The starting design is an 87-residue minibinder directed at a translational machinery protein from Bacteroidota, possibly a single domain of it.

Target: MTPRKKSGVWMDHSMAYLIELASEHTEPTTIESPFTQEVKIESLGKSEHIMHNKQQDLQWVYYKQLGDTIKNYDEVLLFGPSTAKNELANLLKTDHHFDKIKVVIENAEKMTENQMQAFVRDHFSKQ

Starting binder: QNPFLFSREQFEELREVFIKMIEEEKKELESAEDEEEKKKEAKFLMKFLRAIIRYLERQAKKNPELREEFKELIKYFKEILKELMSQ

Here is the predicted structure of the unmutated complex.
């Protein structure tokens, strides 16, 4: 019986950090939302409706990339300060490809990469 | 394998979204009749292109198997930016 492959993902609407228990210490792999902070700032002054459509299209790209990454694991802890993790989890529930992947959600404040690693380690050590 | 790499399908989706966004903004610029409005739209489009190009450059570094595809898209947006700067 192969061990379950586990990871944590700290995320908000802009960035996600992948934390793997099995890897030796390295900096976490990151994925950046294509609706970047720079795009958000430059978009001020455009109508909210126009920018909302652009945000949705780019946010879909971000969540789809995260979902495809999550397919590599048997269990994933999603944590972070915003609703992004809940939105992703809801999206994954509608796709049967994720039926066998255990997704756990926890609220967490913005934190450093070292704190993210500790958070994930503490979570999975209780198992 | 890097688990956060773009697949080719994901790259094509991103490309389509960015091109659509830029074409929509180019249409707004082309339809502007007021010189002040035209200046505002051009400034917005240039800043928007710069933000997109910077993002794509970061992704090209992270995604070596798609490096040439990202470079081609960056070149496309840089040519538009160059045209705007010459006006």
């Amino acid at each position: 019986m192969t061990p379950r492959k586990k990871s944590g993902v700290w995320m908000d609407h802009s960035m996600a950090y992948l934390i793997e228990l099995a890897s030796e210490h390295t900096e976490p792999t990151t994925i950046e939302s294509p609706f970047t902070q720079e795009v958000k700032i430059e978009s001020l002054g455009k109508s909210e409706h126009i920018m909302h459509n652009k945000q949705q299209d780019l946010q879909w790209v971000y969540y789809k990339q995260l979902g495809d990454t999550i397919k590599n694991y048997d269990e994933v802890l999603l944590f972070g300060p915003s609703t992004a993790k809940n939105e992703l989890a809801n999206l994954l529930k509608t796709d049967h490809h994720f039926d066998k992947i255990k997704v756990v959600i926890e609220n967490a404040e913005k934190m450093t990469e070292n704190q993210m690693q500790a958070f994930v380690r503490d979570h999975f050590s209780k198992q | 394998q890097n688990p956060f790499l773009f697949s080719r399908e994901q790259f094509e989706e991103l490309r389509e979204v960015f091109i659509k966004m830029i074409e929509e903004e180019k249409k707004e610029l082309e339809s502007a009749e007021d010189e002040e409005e035209k200046k505002k739209e051009a400034k917005f489009l240039m800043k928007f292109l710069r933000a997109i190009i910077r993002y794509l450059e970061r992704q090209a570094k992270k995604n070596p198997e798609l490096r040439e595809e990202f470079k081609e898209l960056i070149k496309y947006f840089k040519e538009i930016l160059k045209e705007l700067m010459s006006q």

The binder's N-terminal loop lies against the target's strands and reaches target Q65 and T69. Helix 1 follows a target helix from K54 to D68, while helix 2 covers target E32 through K46, mixing packing with salt bridges. All structures and outcomes here come from computer predictions, not from measurements.

## Variant 1

With K20E+F48V, predicted binding is improved. Binder K20 has no steady partner, whereas E20 forms a salt bridge with target K54. The smaller V48 leaves target V39 and K54 for M51, which binder M21 and E25 now also touch. Either mutation could be responsible, and both enter the current lead.

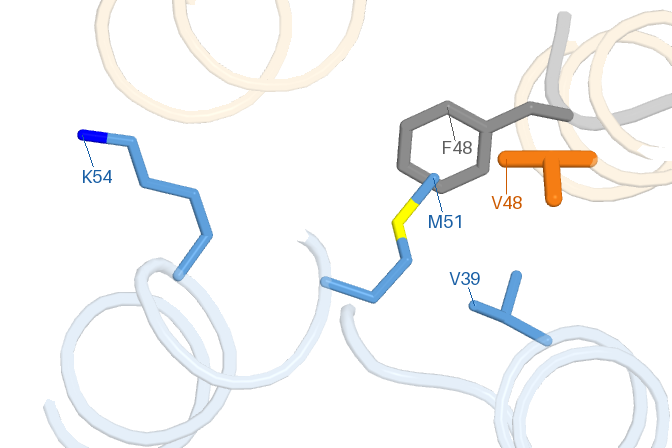
F48V near target V39, M51 and K54, with the old side chain gray, the new one orange and target residues blue. Dashes in these pictures mark polar contacts in a single prediction; only those that persist from model to model count as bonds in the text.

## Variant 2

F4Y+E24I ranks lower than the current lead. In the loop, Y4 keeps most of the phenylalanine's packing and adds a backbone hydrogen bond to target Q65. I24 still touches target I50 but cannot pair with K54, a plausible cost.

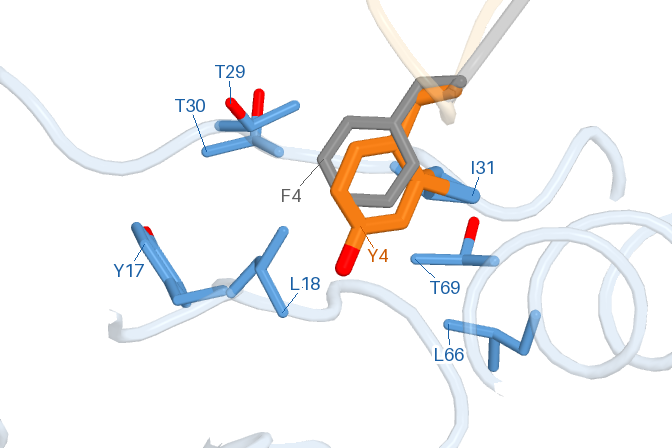
F4Y with target L18, T29, I31 and T69.

## Variant 3

Predicted binding is sharply reduced by E20Y+M21G. Y20 loses the salt bridge to target K54, and glycine removes the side chain that packs against M51 and K54. Binder E24 loses its contacts too. Glycine also tends to destabilize helices, which may add to the damage.

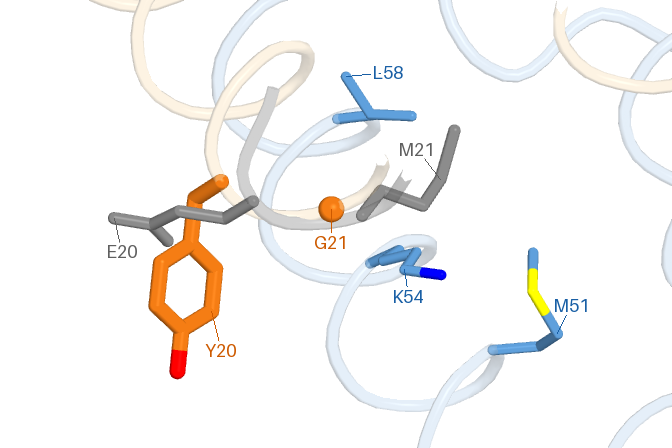
E20Y+M21G beside target M51, K54 and L58.

## Variant 4

V17P+E24D is expected to be a weaker binder. P17 retains target D57 and L58 but not K54, and proline interrupts a helix's backbone hydrogen bonding. D24, shorter than glutamate, gives up both the packing on target I50 and the salt bridge to K54.

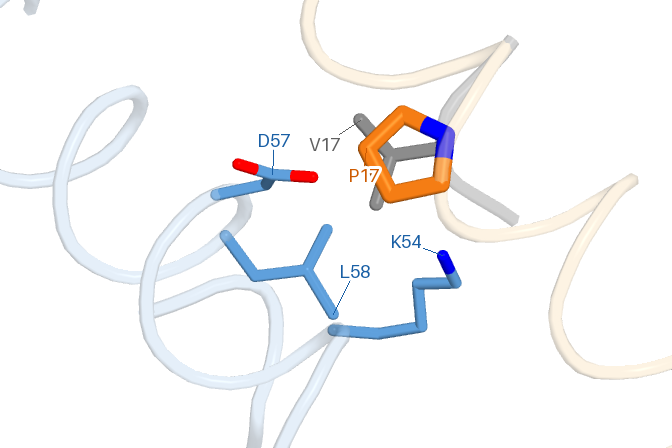
V17P facing target K54, D57 and L58.

## Variant 5

For E25M+Y55I, the predicted effect is strongly negative. M25 keeps target I50 but loses M51. On helix 2, I55 still meets target P34 and T36 but no longer E32, perhaps because a short, branched side chain cannot cover the same surface as a ring.

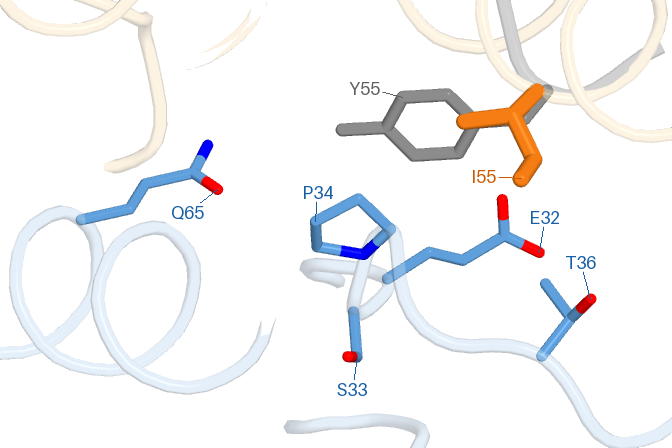
Y55I with target E32, P34 and T36.

## Variant 6

Y55E alone ranks far lower. The model cannot place this variant reliably, so its contacts are unknown. Replacing the ring that covers target P34 with a negative charge near E32 and E38 probably both removes packing and introduces repulsion.

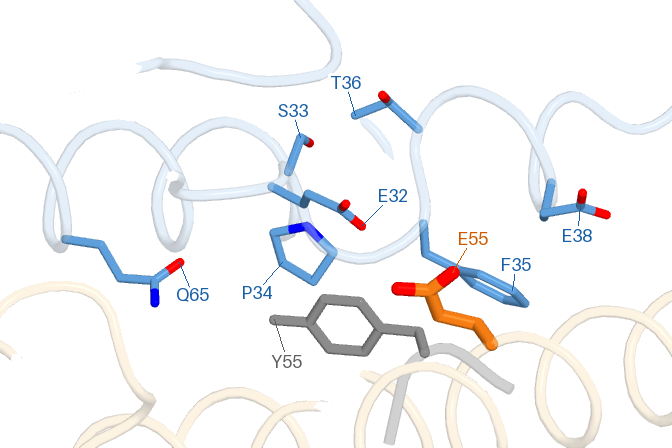
Y55E near target E32, P34, T36 and E38.

## Variant 7

E41D+Y55W reduces predicted binding. D41 preserves the salt bridge with target K46. W55 keeps the tyrosine's partners and adds hydrogen bonds to the backbone of target E32 and S33. These contacts do not explain the decline.

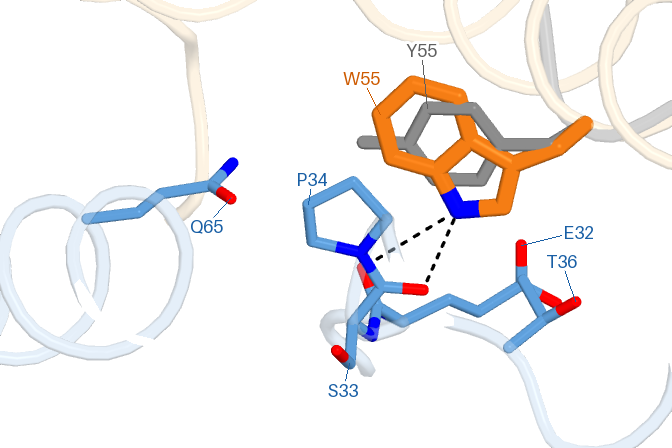
Y55W against target E32, S33, P34 and T36.

## Variant 8

The predicted effect of E13W is negative. This helix 1 position trades a salt bridge with target K64 for packing on W60 and V61. The bulky indole may fit too poorly to repay the lost charge pair.

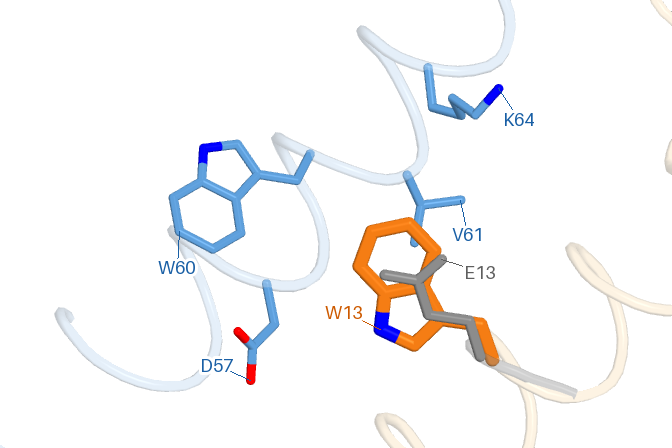
E13W among target W60, V61 and K64.

## Variant 9

Q10T is expected to be a stronger binder. Threonine keeps the hydrogen bond to target D68 and packs against K64 and Q65. Binder S7 also gains hydrogen bonds to D68, suggesting that the shorter side chain lets the adjoining loop settle closer. T10 joins the current lead.

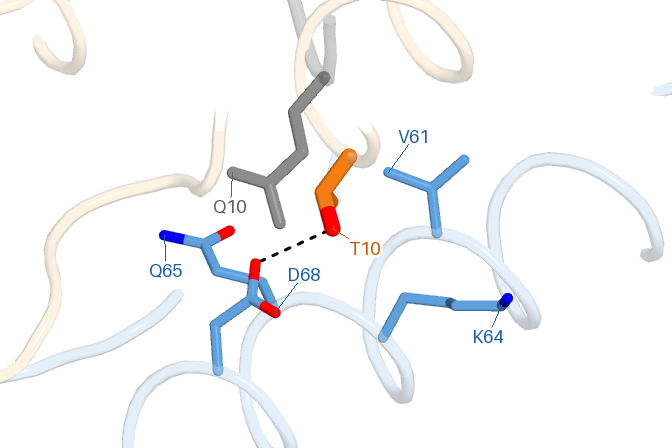
Q10T with target K64, Q65 and D68.

## Variant 10

E13L+E25L improves predicted binding. L13 exchanges the salt bridge to target K64 for W60 and V61, as tryptophan does, but with less bulk. L25 gives up a salt bridge to target K46 and nestles against S47, I50 and M51. Both leucines plausibly suit these largely nonpolar patches, though their contributions cannot be separated. Both are carried forward.

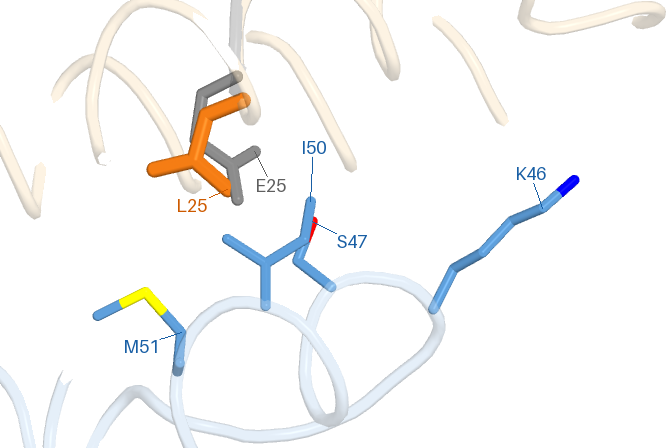
E25L beside target K46, S47, I50 and M51.

## Variant 11

M21R+L25F is expected to be a much weaker binder. R21 keeps the methionine's partners and adds target L58, but brings a positive charge next to K54. F25 loses target I50, and helix 2 loses some packing on T36 and E38. Charge repulsion, crowding or both may be at work.

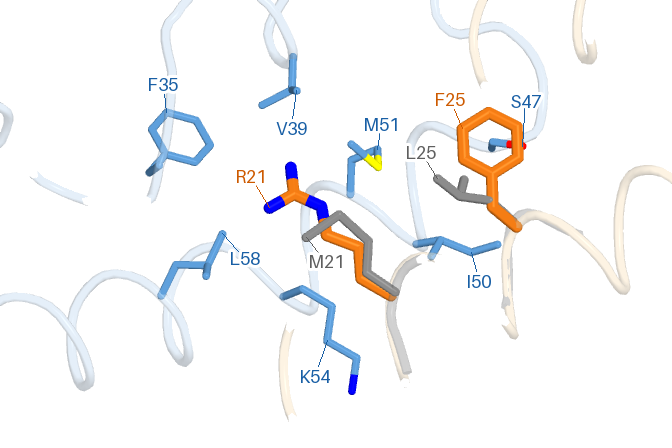
M21R+L25F with target S47, I50, M51, K54 and L58.

## Variant 12

Predicted binding is essentially unchanged by F18Y. The ring still sits on target P34 and L58. Y18 adds a hydrogen bond to the P34 backbone, while binder K62 loses one to the backbone of target T30. The current lead keeps F18.

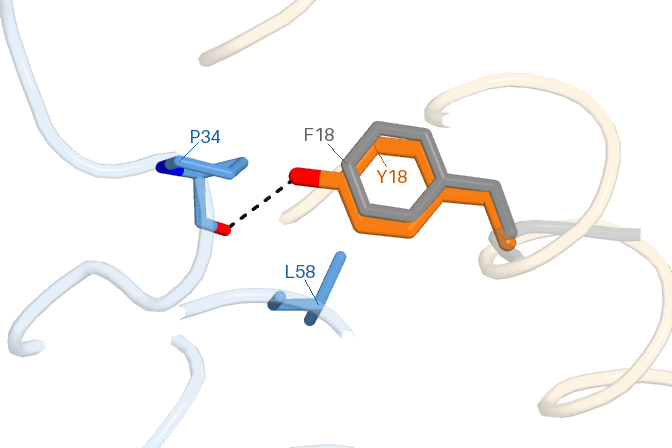
F18Y next to target P34 and L58.

## Variant 13

L5K+T10Q ranks lower. Binder L5 packs on the target strand at T29 and I31 and makes a backbone hydrogen bond to Q65, whereas K5 only grazes Q65. Q10 still binds target D68 in the model, but binder S7 lets go of it, consistent with variant 9. Both mutations may loosen the loop.

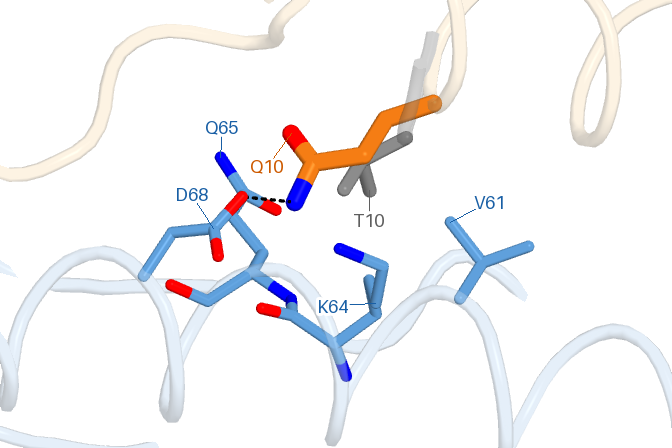
T10Q near target K64, Q65 and D68.

## Variant 14

F44A+R54F has a roughly neutral predicted effect. A44 abandons the packing on target S43, S47 and M51, and F54 loses the salt bridge to E38. These helix 2 contacts appear dispensable, although the pair is not adopted.

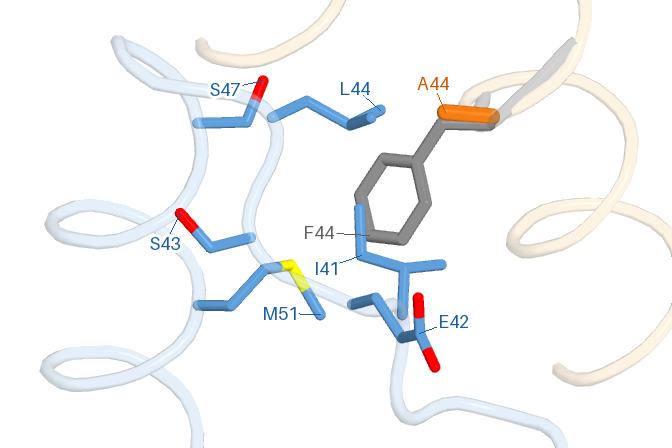
F44A with target S43, L44, S47 and M51.

## Variant 15

E20D+F44H ranks about level with the current lead. D20 maintains the salt bridge to target K54, while H44 shifts from S43, S47 and M51 to a hydrogen bond with E42. Position 44 again seems tolerant, and neither mutation is kept.

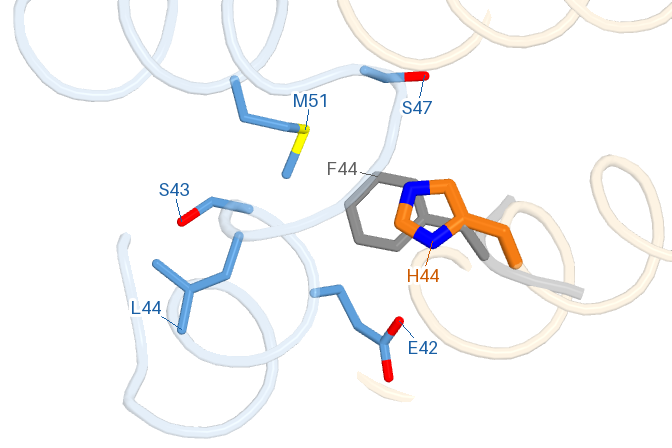
F44H near target E42, S43, S47 and M51.

## Variant 16

With L14K, predicted binding is reduced. L14 sits between target P34 and V61. Lysine loses P34 and hydrogen-bonds to Q65 and the E32 backbone, while binder F6 and S7 lose their contacts. The new polar bonds probably cannot pay for putting a charge in a nonpolar site.

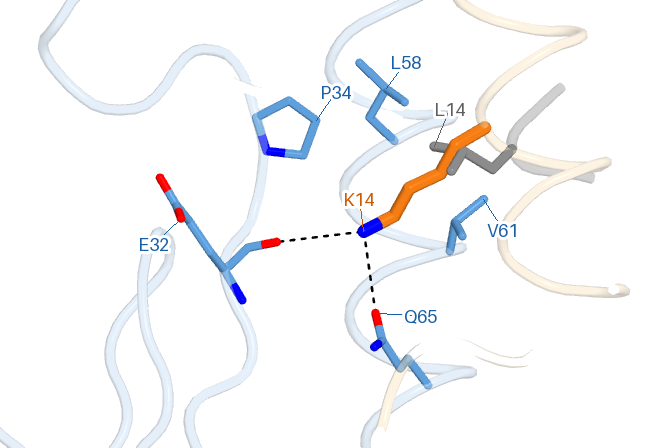
L14K among target E32, P34, V61 and Q65.

## Variant 17

The predicted effect of F6L+V17F is negative. L6 touches target Q65 just as phenylalanine does. F17 moves from target L58 to V61, which binder L13 no longer reaches. The ring may crowd its neighbor, but neither mutation is tested alone.

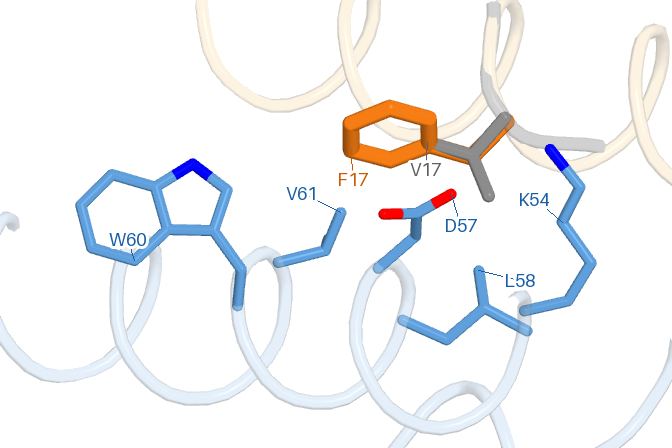
V17F facing target D57, L58 and V61.

## The resulting design

The best design is variant 10, carrying Q10T+E13L+K20E+E25L+F48V. It ranks far higher than the start, and its interface is predicted with confidence.

Final binder: QNPFLFSRETFELLREVFIEMIEELKKELESAEDEEEKKKEAKFLMKVLRAIIRYLERQAKKNPELREEFKELIKYFKEILKELMSQ

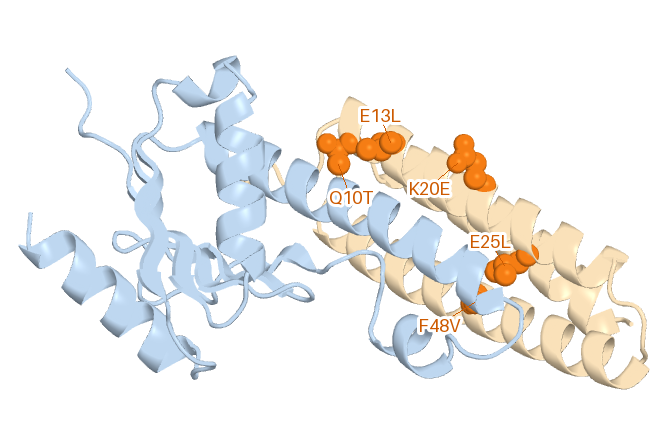
The final complex, with the target pale blue, the binder pale orange and side chains that differ from the start as orange spheres.

## What this target wants

The predictions favor a nonpolar stripe along binder helix 1: L13, L14, V17 and an aromatic residue at 18 over target P34, L58, W60 and V61, followed by M21 and L25 around I50 and M51. Beside it, they favor acidic side chains at binder 20 and 24 to pair with target K54.

Near the N-terminus, threonine is preferred at binder 10, where it and S7 hold target D68, while L5 covers the strand. On helix 2, tyrosine at 55 is the best-ranked cover for target E32, P34 and T36, and V48 is part of the favored combination. Binder positions 44 and 54 look more forgiving.

The clearest things to avoid, each tested alone, are glutamate at binder 55, lysine at 14 and tryptophan at 13. Paired mutations also caution against glycine or proline in helix 1, arginine at 21, and large rings at 17 or 25.